# Side-chain replacements in an antibody Fv modelled against a flavodoxin domain

The target was a flavodoxin domain-containing protein from the Terrabacteria group. The site comprised a largely helical stretch rich in charged residues, neighbouring strands and a helix near the C-terminus. All structures and effects described here were computed, not measured.

Target sequence: MKSVVIYKSKSGYTKKYAEWLAQAISADLLEAENFKKEQFGSYDNVIYGGGIYAVGINGIKLIKNNLPALKGKKVIVFATGLSPAREDVIKVVKDKNFTAEELESIGFFYMRGGFDLGKLKVMEGLAMKLMRHILKRKDPAAMSEDDRGMLEAFEHPVDFTDRNTIEPILEVLRE

Starting Fv: VH: EVQLQESGPSLVKPSQTLSLTCSVTGVSIWNRSWNWIRKFPGNKFEYMGYIELDGRIRYNPSLKSRISFTRDTSKNQFYLKLNSVTTEDTATYYCAIGPLLIWGAGTTVTVSS VL: DVVMTQSPVSLPVSLGDQASISCRSSQSLVSYDGLTFLHWFLQKPGQSPKLLIYKVSDRISGVPDRFSGSGSGTDFTFKISRVEAEDLGVYFCFQSSHFPYTFGGGTKLEIK

Predicted complex (target, then binder):
Amino acid sequence: MKSVVIYKSKSGYTKKYAEWLAQAISADLLEAENFKKEQFGSYDNVIYGGGIYAVGINGIKLIKNNLPALKGKKVIVFATGLSPAREDVIKVVKDKNFTAEELESIGFFYMRGGFDLGKLKVMEGLAMKLMRHILKRKDPAAMSEDDRGMLEAFEHPVDFTDRNTIEPILEVLRE
Amino acid sequence: EVQLQESGPSLVKPSQTLSLTCSVTGVSIWNRSWNWIRKFPGNKFEYMGYIELDGRIRYNPSLKSRISFTRDTSKNQFYLKLNSVTTEDTATYYCAIGPLLIWGAGTTVTVSS
Amino acid sequence: DVVMTQSPVSLPVSLGDQASISCRSSQSLVSYDGLTFLHWFLQKPGQSPKLLIYKVSDRISGVPDRFSGSGSGTDFTFKISRVEAEDLGVYFCFQSSHFPYTFGGGTKLEIK
């Protein structure tokens, strides 16, 4: 079985997971911008990783626009985000990015990444700085665990990546 | 053609453990969530819980620690155990796979002395 | 738990009539990012439930366009523009916005 791991990563956290996966399964590893759709035919397993920005998975159109060409293959999508891997978070990310029919054709995983405000593009950084401002004005008594974790992430770069969270993906690939 | 079939006893005595098996054919289940739902007399459904493809499980709190789900991917099967049953557990039990819930045929279980 | 209230309990119709079924939730089904996970199923006698409408209004592939769903927040409506004999059975709304997920009590669509 020949596998490829394709990733699109702005802050490097998705790339960390992609590298761990590729090493574990001896897969080819490519950035999404360097992957051509004609290459899908060379692989039995296709793993795509993208960072989450406002619930959207970065670069996911590479998979969604090519599902017919991916028939018969194991297609895995993993998304990395700052929020803990709660069921309600996962449900929203899945539904914002895929139809229910598309989800029948893929295996979706959510893994916790990290945050580094200094590595974002200027416009993305401005939006996140506005979010930080909103969070800092929130009543501390009304602040959730997620709110507090996000506020700390804005003050310092954080890395919540955990190599062990790739194990469910490896199990699916072993069949 | 995707098919799900529930199997197990049709009659269980109070205080015993109900064990059901869901067998799936016609589709690879590698990427599916697994769900159990039951329908009481009078058309009342209760969602019992799920197993996600990454192994995460969530049970309806109404069932507390009486319920457990397991699966055997090599057999294309997943399982329900419900401990300490009472007559109020009499229902038709359905398994279903996500994301577009495809339901099994259902199996009727009566809890009676 | 979110209580789902359907009305009517029984809806007698003639073939060709329009049918309308109401579903009300005890709390908003709008999730954090504006998504509303309210769905509609049909169960015909002796058959498994079949999903018809996903997320308020998204018709499942193969479901005729005479079926539609609408609503927001706590109030939802399912409609059949022209009832056919194959549409008879019990319709259920189902919410998956708040765990534990819950079903409405059902609406039996039957011939007058």
């Amino acid at each position: 079985m020949k596998s490829v791991v394709i990733y699109k990563s702005k802050s490097g956290y998705t790339k960390k997971y992609a590298e761990w996966l590729a090493q574990a399964i001896s897969a080819d590893l490519l950035e999404a911008e360097n992957f051509k759709k004609e290459q899908f035919g060379s692989y039995d397993n296709v793993i795509y990783g993208g960072g989450i920005y406002a619930v959207g998975i970065n670069g996911i159109k590479l998979i969604k626009n090519n599902l017919p060409a991916l028939k018969g293959k194991k297609v895995i999508v993993f998304a990395t985000g700052l929020s803990p891997a709660r069921e309600d978070v996962i449900k929203v990310v899945k539904d914002k990015n895929f139809t229910a029919e598309e989800l029948e054709s893929i295996g979706f995983f959510y893994m916790r990444g990290g945050f580094d405000l200094g590595k974002l593009k200027v416009m993305e950084g401005l939006a996140m700085k506005l979010m930080r401002h909103i969070l800092k004005r929130k009543d501390p008594a009304a602040m959730s665990e997620d709110d507090r974790g996000m506020l700390e992430a804005f003050e310092h770069p954080v890395d919540f990546t955990d190599r062990n969270t790739i194990e469910p993906i490896l199990e699916v690939l072993r069949e | 053609e995707v098919q799900l079939q529930e199997s197990g006893p049709s009659l269980v005595k109070p205080s015993q453990t109900l064990s059901l098996t869901c067998s799936v054919t016609g589709v690879s289940i590698w990427n599916r969530s697994w769900n159990w739902i039951r329908k009481f007399p009078g058309n009342k459904f209760e969602y019992m819980g799920y197993i996600e493809l990454d192994g995460r499980i969530r049970y309806n709190p109404s069932l507390k620690s009486r319920i457990s789900f397991t699966r055997d991917t090599s057999k294309n099967q997943f399982y329900l155990k419900l401990n300490s049953v009472t007559t109020e557990d009499t229902a038709t039990y359905y398994c279903a796979i996500g994301p577009l819930l495809i339901w099994g045929a259902g199996t009727t279980v009566t809890v009676s002395s | 738990d979110v209580v789902m209230t359907q009305s009517p309990v029984s809806l007698p119709v003639s073939l060709g009539d329009q049918a309308s079924i109401s579903c009300r939730s005890s709390q908003s089904l709008v999730s954090y990012d504006g998504l509303t996970f309210l769905h509609w199923f049909l169960q015909k006698p002796g058959q498994s439930p079949k999903l018809l409408i996903y997320k308020v209004s998204d018709r499942i592939s193969g479901v005729p366009d005479r079926f539609s769903g609408s609503g927001s927040g706590t109030d939802f409506t399912f409609k059949i523009s022209r009832v056919e004999a194959e549409d008879l059975g019990v319709y259920f709304c189902f919410q998956s916005s708040h765990f534990p997920y819950t079903f409405g009590g059902g609406t039996k669509l039957e011939i007058k």

Numbering runs sequentially along each chain. Binder residues are labelled heavy or light, and unlabelled residues belong to the target. Each variant was compared with the working design, the best obtained up to that point.

## Heavy L53→G and light S31→Y

Heavy L53 in CDR-H2 packed against strand residues G107 and F109, while light S31 in CDR-L1 grazed V92. On a first assessment, the pair appeared to hurt predicted binding greatly. Light Y31 reached D88, K91 and V92, but heavy G53 scarcely met F109. Lost hydrophobic cover on the strand may have outweighed the gain.

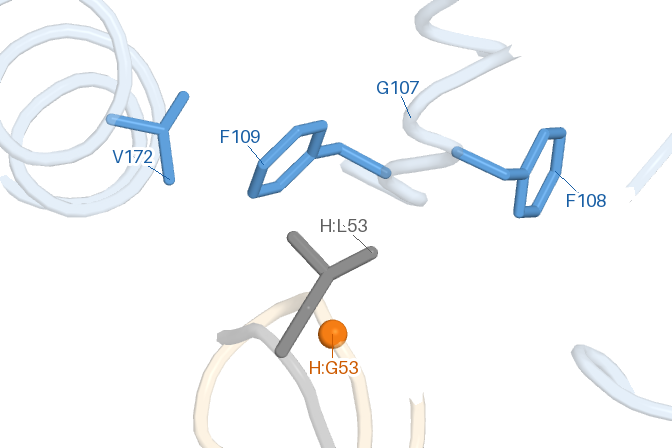
Heavy L53→G near G107 and F109, with the old side chain gray, the new one orange and target residues blue. These views use one predicted model apiece and draw its polar contacts as dashes; the text counts only contacts that most of the models share.

## Heavy P99→L, light L35→N and light F37→Y

Heavy P99 in CDR-H3 rested on L103 and E104. In CDR-L1, light L35 contacted V92, D95 and K96, and light F37 contacted K91 and D95. The predicted effect on binding was judged strongly unfavorable. No reliable pose emerged, although a polar asparagine would plausibly suit V92 less well than leucine.

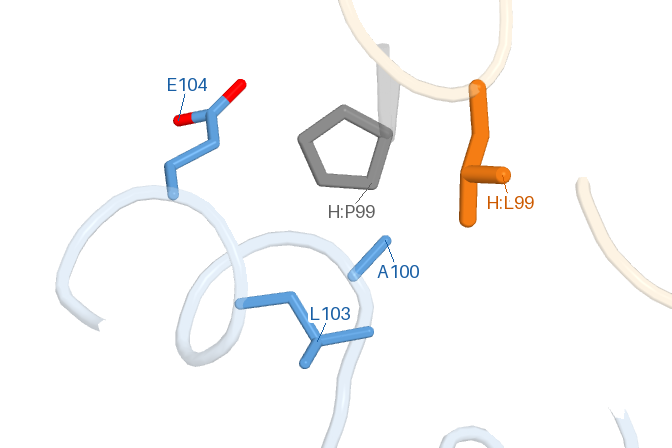
Heavy P99→L overlaid on the earlier pose, near A100, L103 and E104.

## Heavy P99→V, light F37→Y and light S96→D

Heavy P99 and light F37 had the same helical partners as above, and light S96 in CDR-L3 brushed K91. The replacements made predicted binding much weaker. Heavy V99 traded E104 for A100, light Y37 added a hydrogen bond to D95, and light D96 formed a salt bridge with K91. These contacts did not explain the decline.

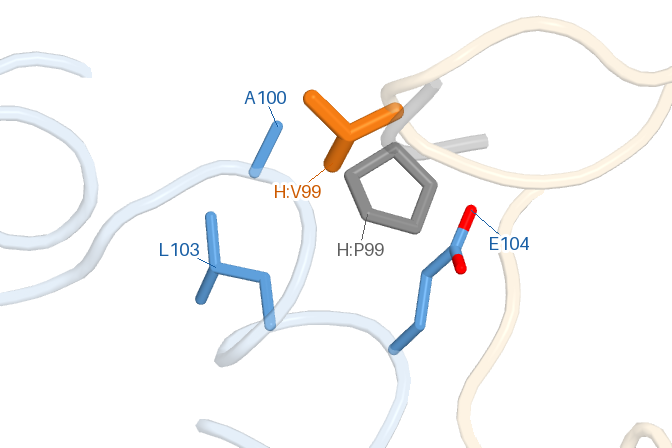
Heavy P99→V beside A100, L103 and E104.

## Heavy W30→R, light F37→L and light S96→D

Heavy W30 in CDR-H1 lay across K74, I76, I106, G107 and V172. Light F37 lay against K91 and D95, with light S96 just reaching K91. Modelling suggested that this set badly impaired binding. The pose changed, leaving heavy R30 without a stable partner and light L37 with only marginal contacts. Light D96 paired with R86 but approached the like-charged D88. Arginine was probably a poor substitute for tryptophan on a mostly nonpolar patch.

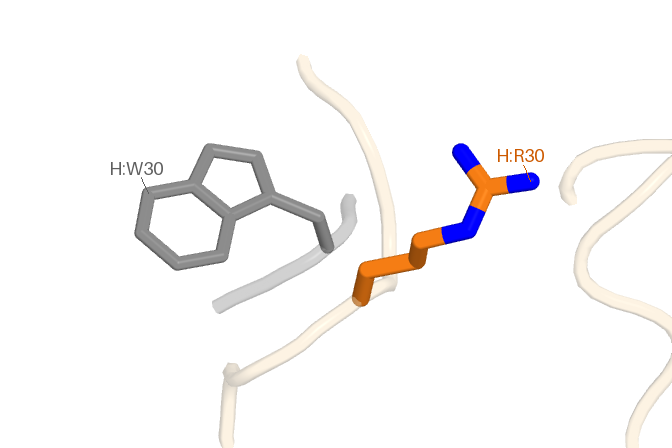
Heavy W30→R with the old binder overlaid on the variant's pose, where no target residue is close enough to draw.

## Heavy D54→T and light I60→L

Heavy D54 in CDR-H2 leaned on F109, whereas light I60 in CDR-L2 had no consistent target contact. The computed verdict on binding was strongly unfavorable. The complex could not be placed with confidence, and the original contacts offered little explanation.

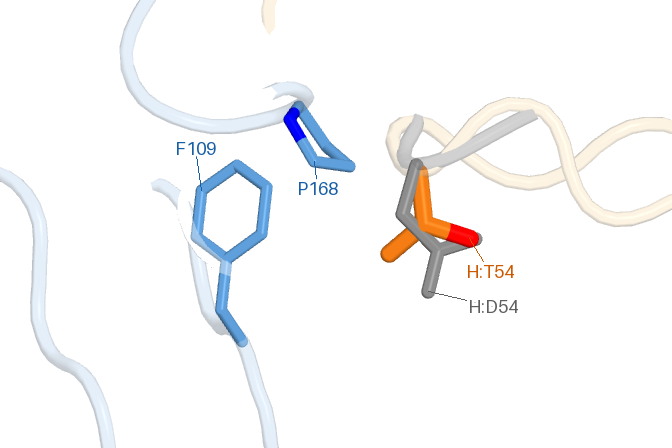
Heavy D54→T near F109 and P168.

## Heavy W30→A, heavy E52→Q and heavy D54→I

Heavy W30 covered the patch around I76 and V172, heavy E52 in CDR-H2 skimmed K94, and heavy D54 met F109. Together the replacements sharply weakened predicted binding. No dependable pose was found. Removing the large indole ring and two negative charges could each have contributed.

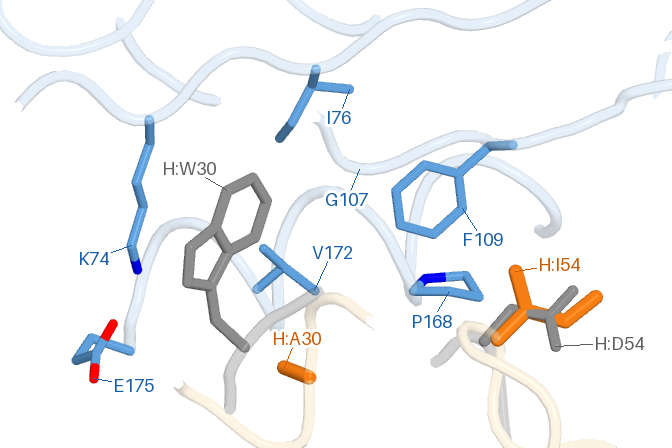
Heavy W30→A and D54→I overlaid on the earlier pose, near K74, I76, F109 and V172.

## Heavy E52→G, heavy L100→F and light D33→N

Heavy E52 lay at the edge of K94, and heavy L100 in CDR-H3 contacted A100. Light D33 in CDR-L1 touched V55 and held K96 through a salt bridge and a backbone hydrogen bond. The combination appeared very damaging to predicted binding. The pose was uncertain, perhaps partly because two acids facing target lysines had been removed.

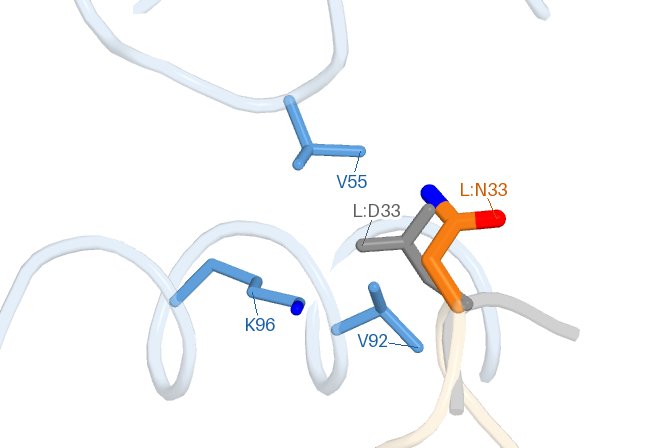
Light D33→N overlaid on the earlier pose, near V55, V92 and K96.

## Heavy N31→T and heavy P99→V

Heavy N31 in CDR-H1 hydrogen-bonded to the backbone of E104 and I106, and heavy P99 sat against L103 and E104. The predicted effect on binding was highly unfavorable. No convincing pose remained. Heavy V99 had allowed a pose earlier, so the shorter threonine may have missed the backbone bonds, although this was not tested alone.

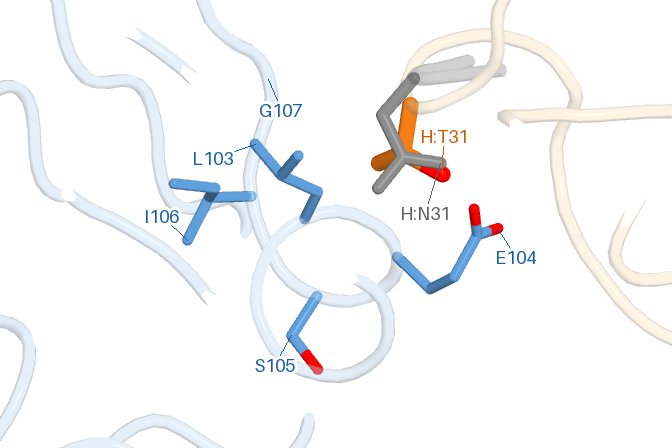
Heavy N31→T beside the target segment from L103 to G107.

## Heavy G55→R and light L35→I

Heavy G55 in CDR-H2 had no lasting contact, while light L35 packed against V92, D95 and K96. The pair made predicted binding stronger and was carried into the working design. Heavy R55 reached P168 and formed a salt bridge with E171. Light I35 kept the leucine's partners, although light D33 lost its packing against K96. The new charge pair was a plausible, but not isolated, source of the gain.

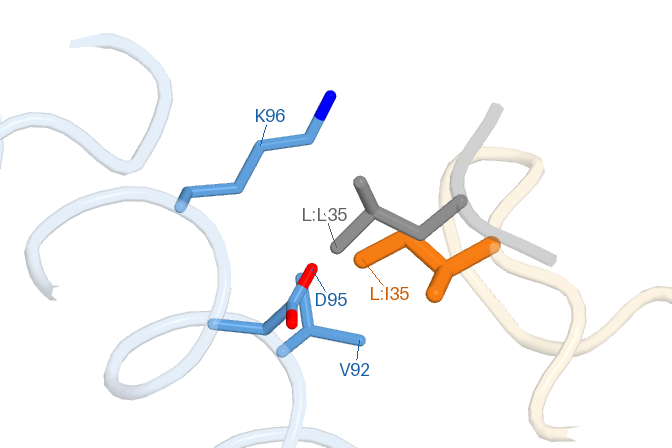
Light L35→I against V92, D95 and K96.

## Heavy R55→N and light K55→Y

Heavy R55 formed a salt bridge with E171, as did light K55 in CDR-L2 with D95. Replacing both appeared to reduce predicted binding severely. The model gave no trustworthy pose, consistent with the loss of two charge pairs at separate parts of the site.

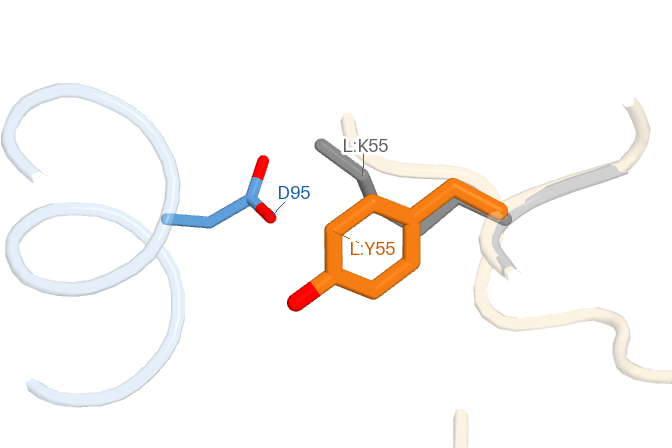
Light K55→Y overlaid on the earlier pose, near D95.

## Heavy L53→M, heavy R58→K and heavy I102→V

Heavy L53 now touched G107, F109 and V172. Heavy R58 in CDR-H2 formed a salt bridge with E87, and heavy I102 in CDR-H3 made no regular contact. The predicted effect on binding was about neutral, and the working design was retained. Heavy M53 still covered G107 and F109, probably because it remained hydrophobic. Heavy K58 touched E87 without the salt bridge, and light Y101 lost its hydrogen bond there, but a new pairing of heavy R55 with E175 may have compensated.

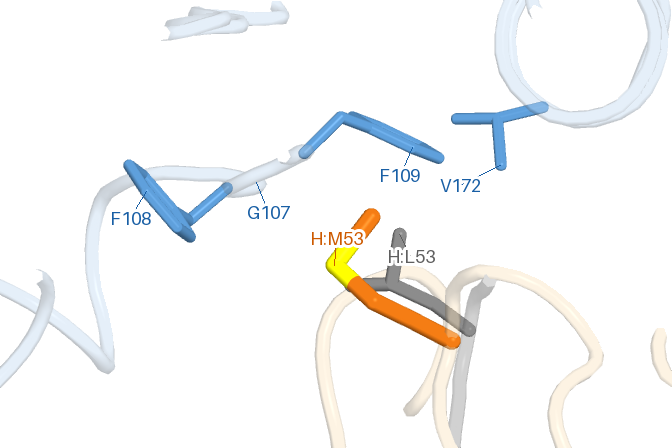
Heavy L53→M near G107, F109 and V172.

## Heavy R55→F and heavy R56→Y

Heavy R55 contacted P168 and E171, and its CDR-H2 neighbour, heavy R56, packed against I90. The two aromatic replacements made predicted binding weaker. Heavy F55 kept both partners but could not form the salt bridge, and heavy Y56 met E87 instead of I90. Packing alone apparently did not replace positive charge on this acidic surface.

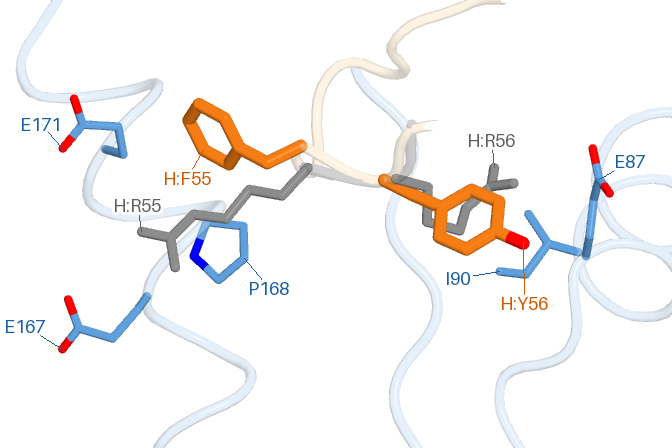
Heavy R55→F and R56→Y near E87, I90, P168 and E171.

## Heavy R32→H, heavy L53→K and heavy D54→V

Heavy R32 in CDR-H1 lay against E104, heavy L53 against G107, F109 and V172, and heavy D54 against F109. Predicted binding appeared to suffer greatly from these replacements. No pose was well supported. A charged lysine on the nonpolar strand surface was one possible cause.

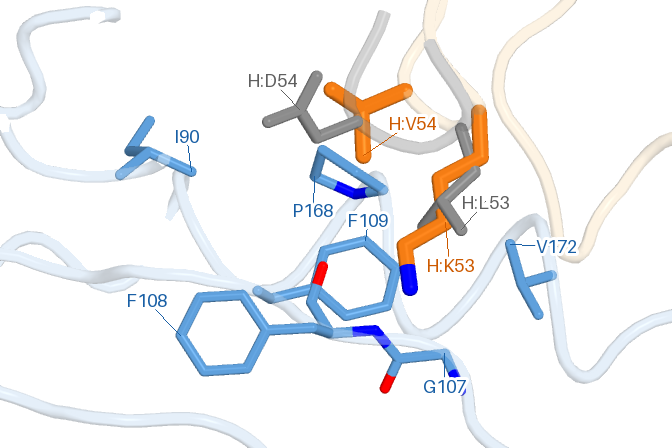
Heavy L53→K and D54→V overlaid on the earlier pose, near G107, F109 and V172.

## Heavy R58→Y, heavy L100→T and light Y32→F

Heavy R58 paired with E87, heavy L100 contacted A100, and light Y32 in CDR-L1 contacted V92. The predicted effect on binding was favorable, and all three replacements entered the working design. Light F32 spread across D88, V89 and V92, and light D33 regained its packing against K96. Heavy Y58 touched E87 without a salt bridge, heavy T100 only grazed A100, and light S96 lost hydrogen bonds to K91. Broader nonpolar packing on the helix may have outweighed these losses.

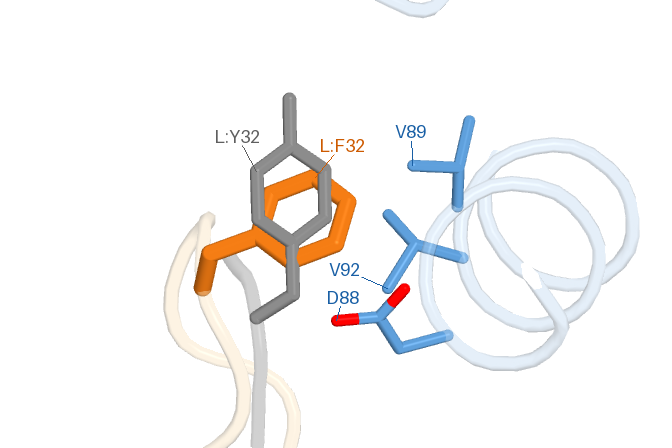
Light Y32→F against D88, V89 and V92.

## Final design and requirements of the site

The best design carried heavy G55→R, R58→Y and L100→T with light Y32→F and L35→I. Its interface was modelled with confidence, and its predicted binding exceeded that of the starting Fv.

Final Fv: VH: EVQLQESGPSLVKPSQTLSLTCSVTGVSIWNRSWNWIRKFPGNKFEYMGYIELDRRIYYNPSLKSRISFTRDTSKNQFYLKLNSVTTEDTATYYCAIGPTLIWGAGTTVTVSS VL: DVVMTQSPVSLPVSLGDQASISCRSSQSLVSFDGITFLHWFLQKPGQSPKLLIYKVSDRISGVPDRFSGSGSGTDFTFKISRVEAEDLGVYFCFQSSHFPYTFGGGTKLEIK

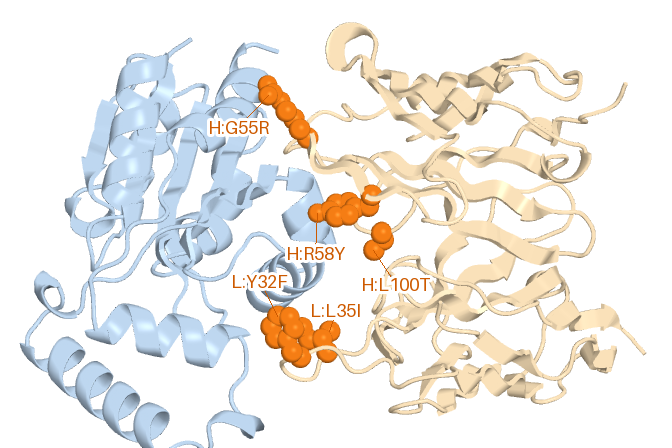
The final complex, with the target pale blue, the binder pale orange and side chains differing from the start as orange spheres.

Because every variant combined replacements, preferences at single positions remain inferences. The predictions favored hydrophobic cover on the strands, from tryptophan at heavy 30 and leucine or methionine at heavy 53. On the helix around V92, they favored phenylalanine at light 32 and 37 and isoleucine or leucine at light 35. Heavy N31 bonded to the target backbone, with heavy P99 packed nearby.

The predictions also favored complementary charges: heavy R55 with E171, light K55 with D95, light D33 with K96 and heavy E52 with K94. The salt bridge from heavy 58 to E87 appeared dispensable. They disfavored combinations that put tiny or charged residues at heavy 30 or 53, removed those charge pairs, or replaced heavy N31, D54 or P99.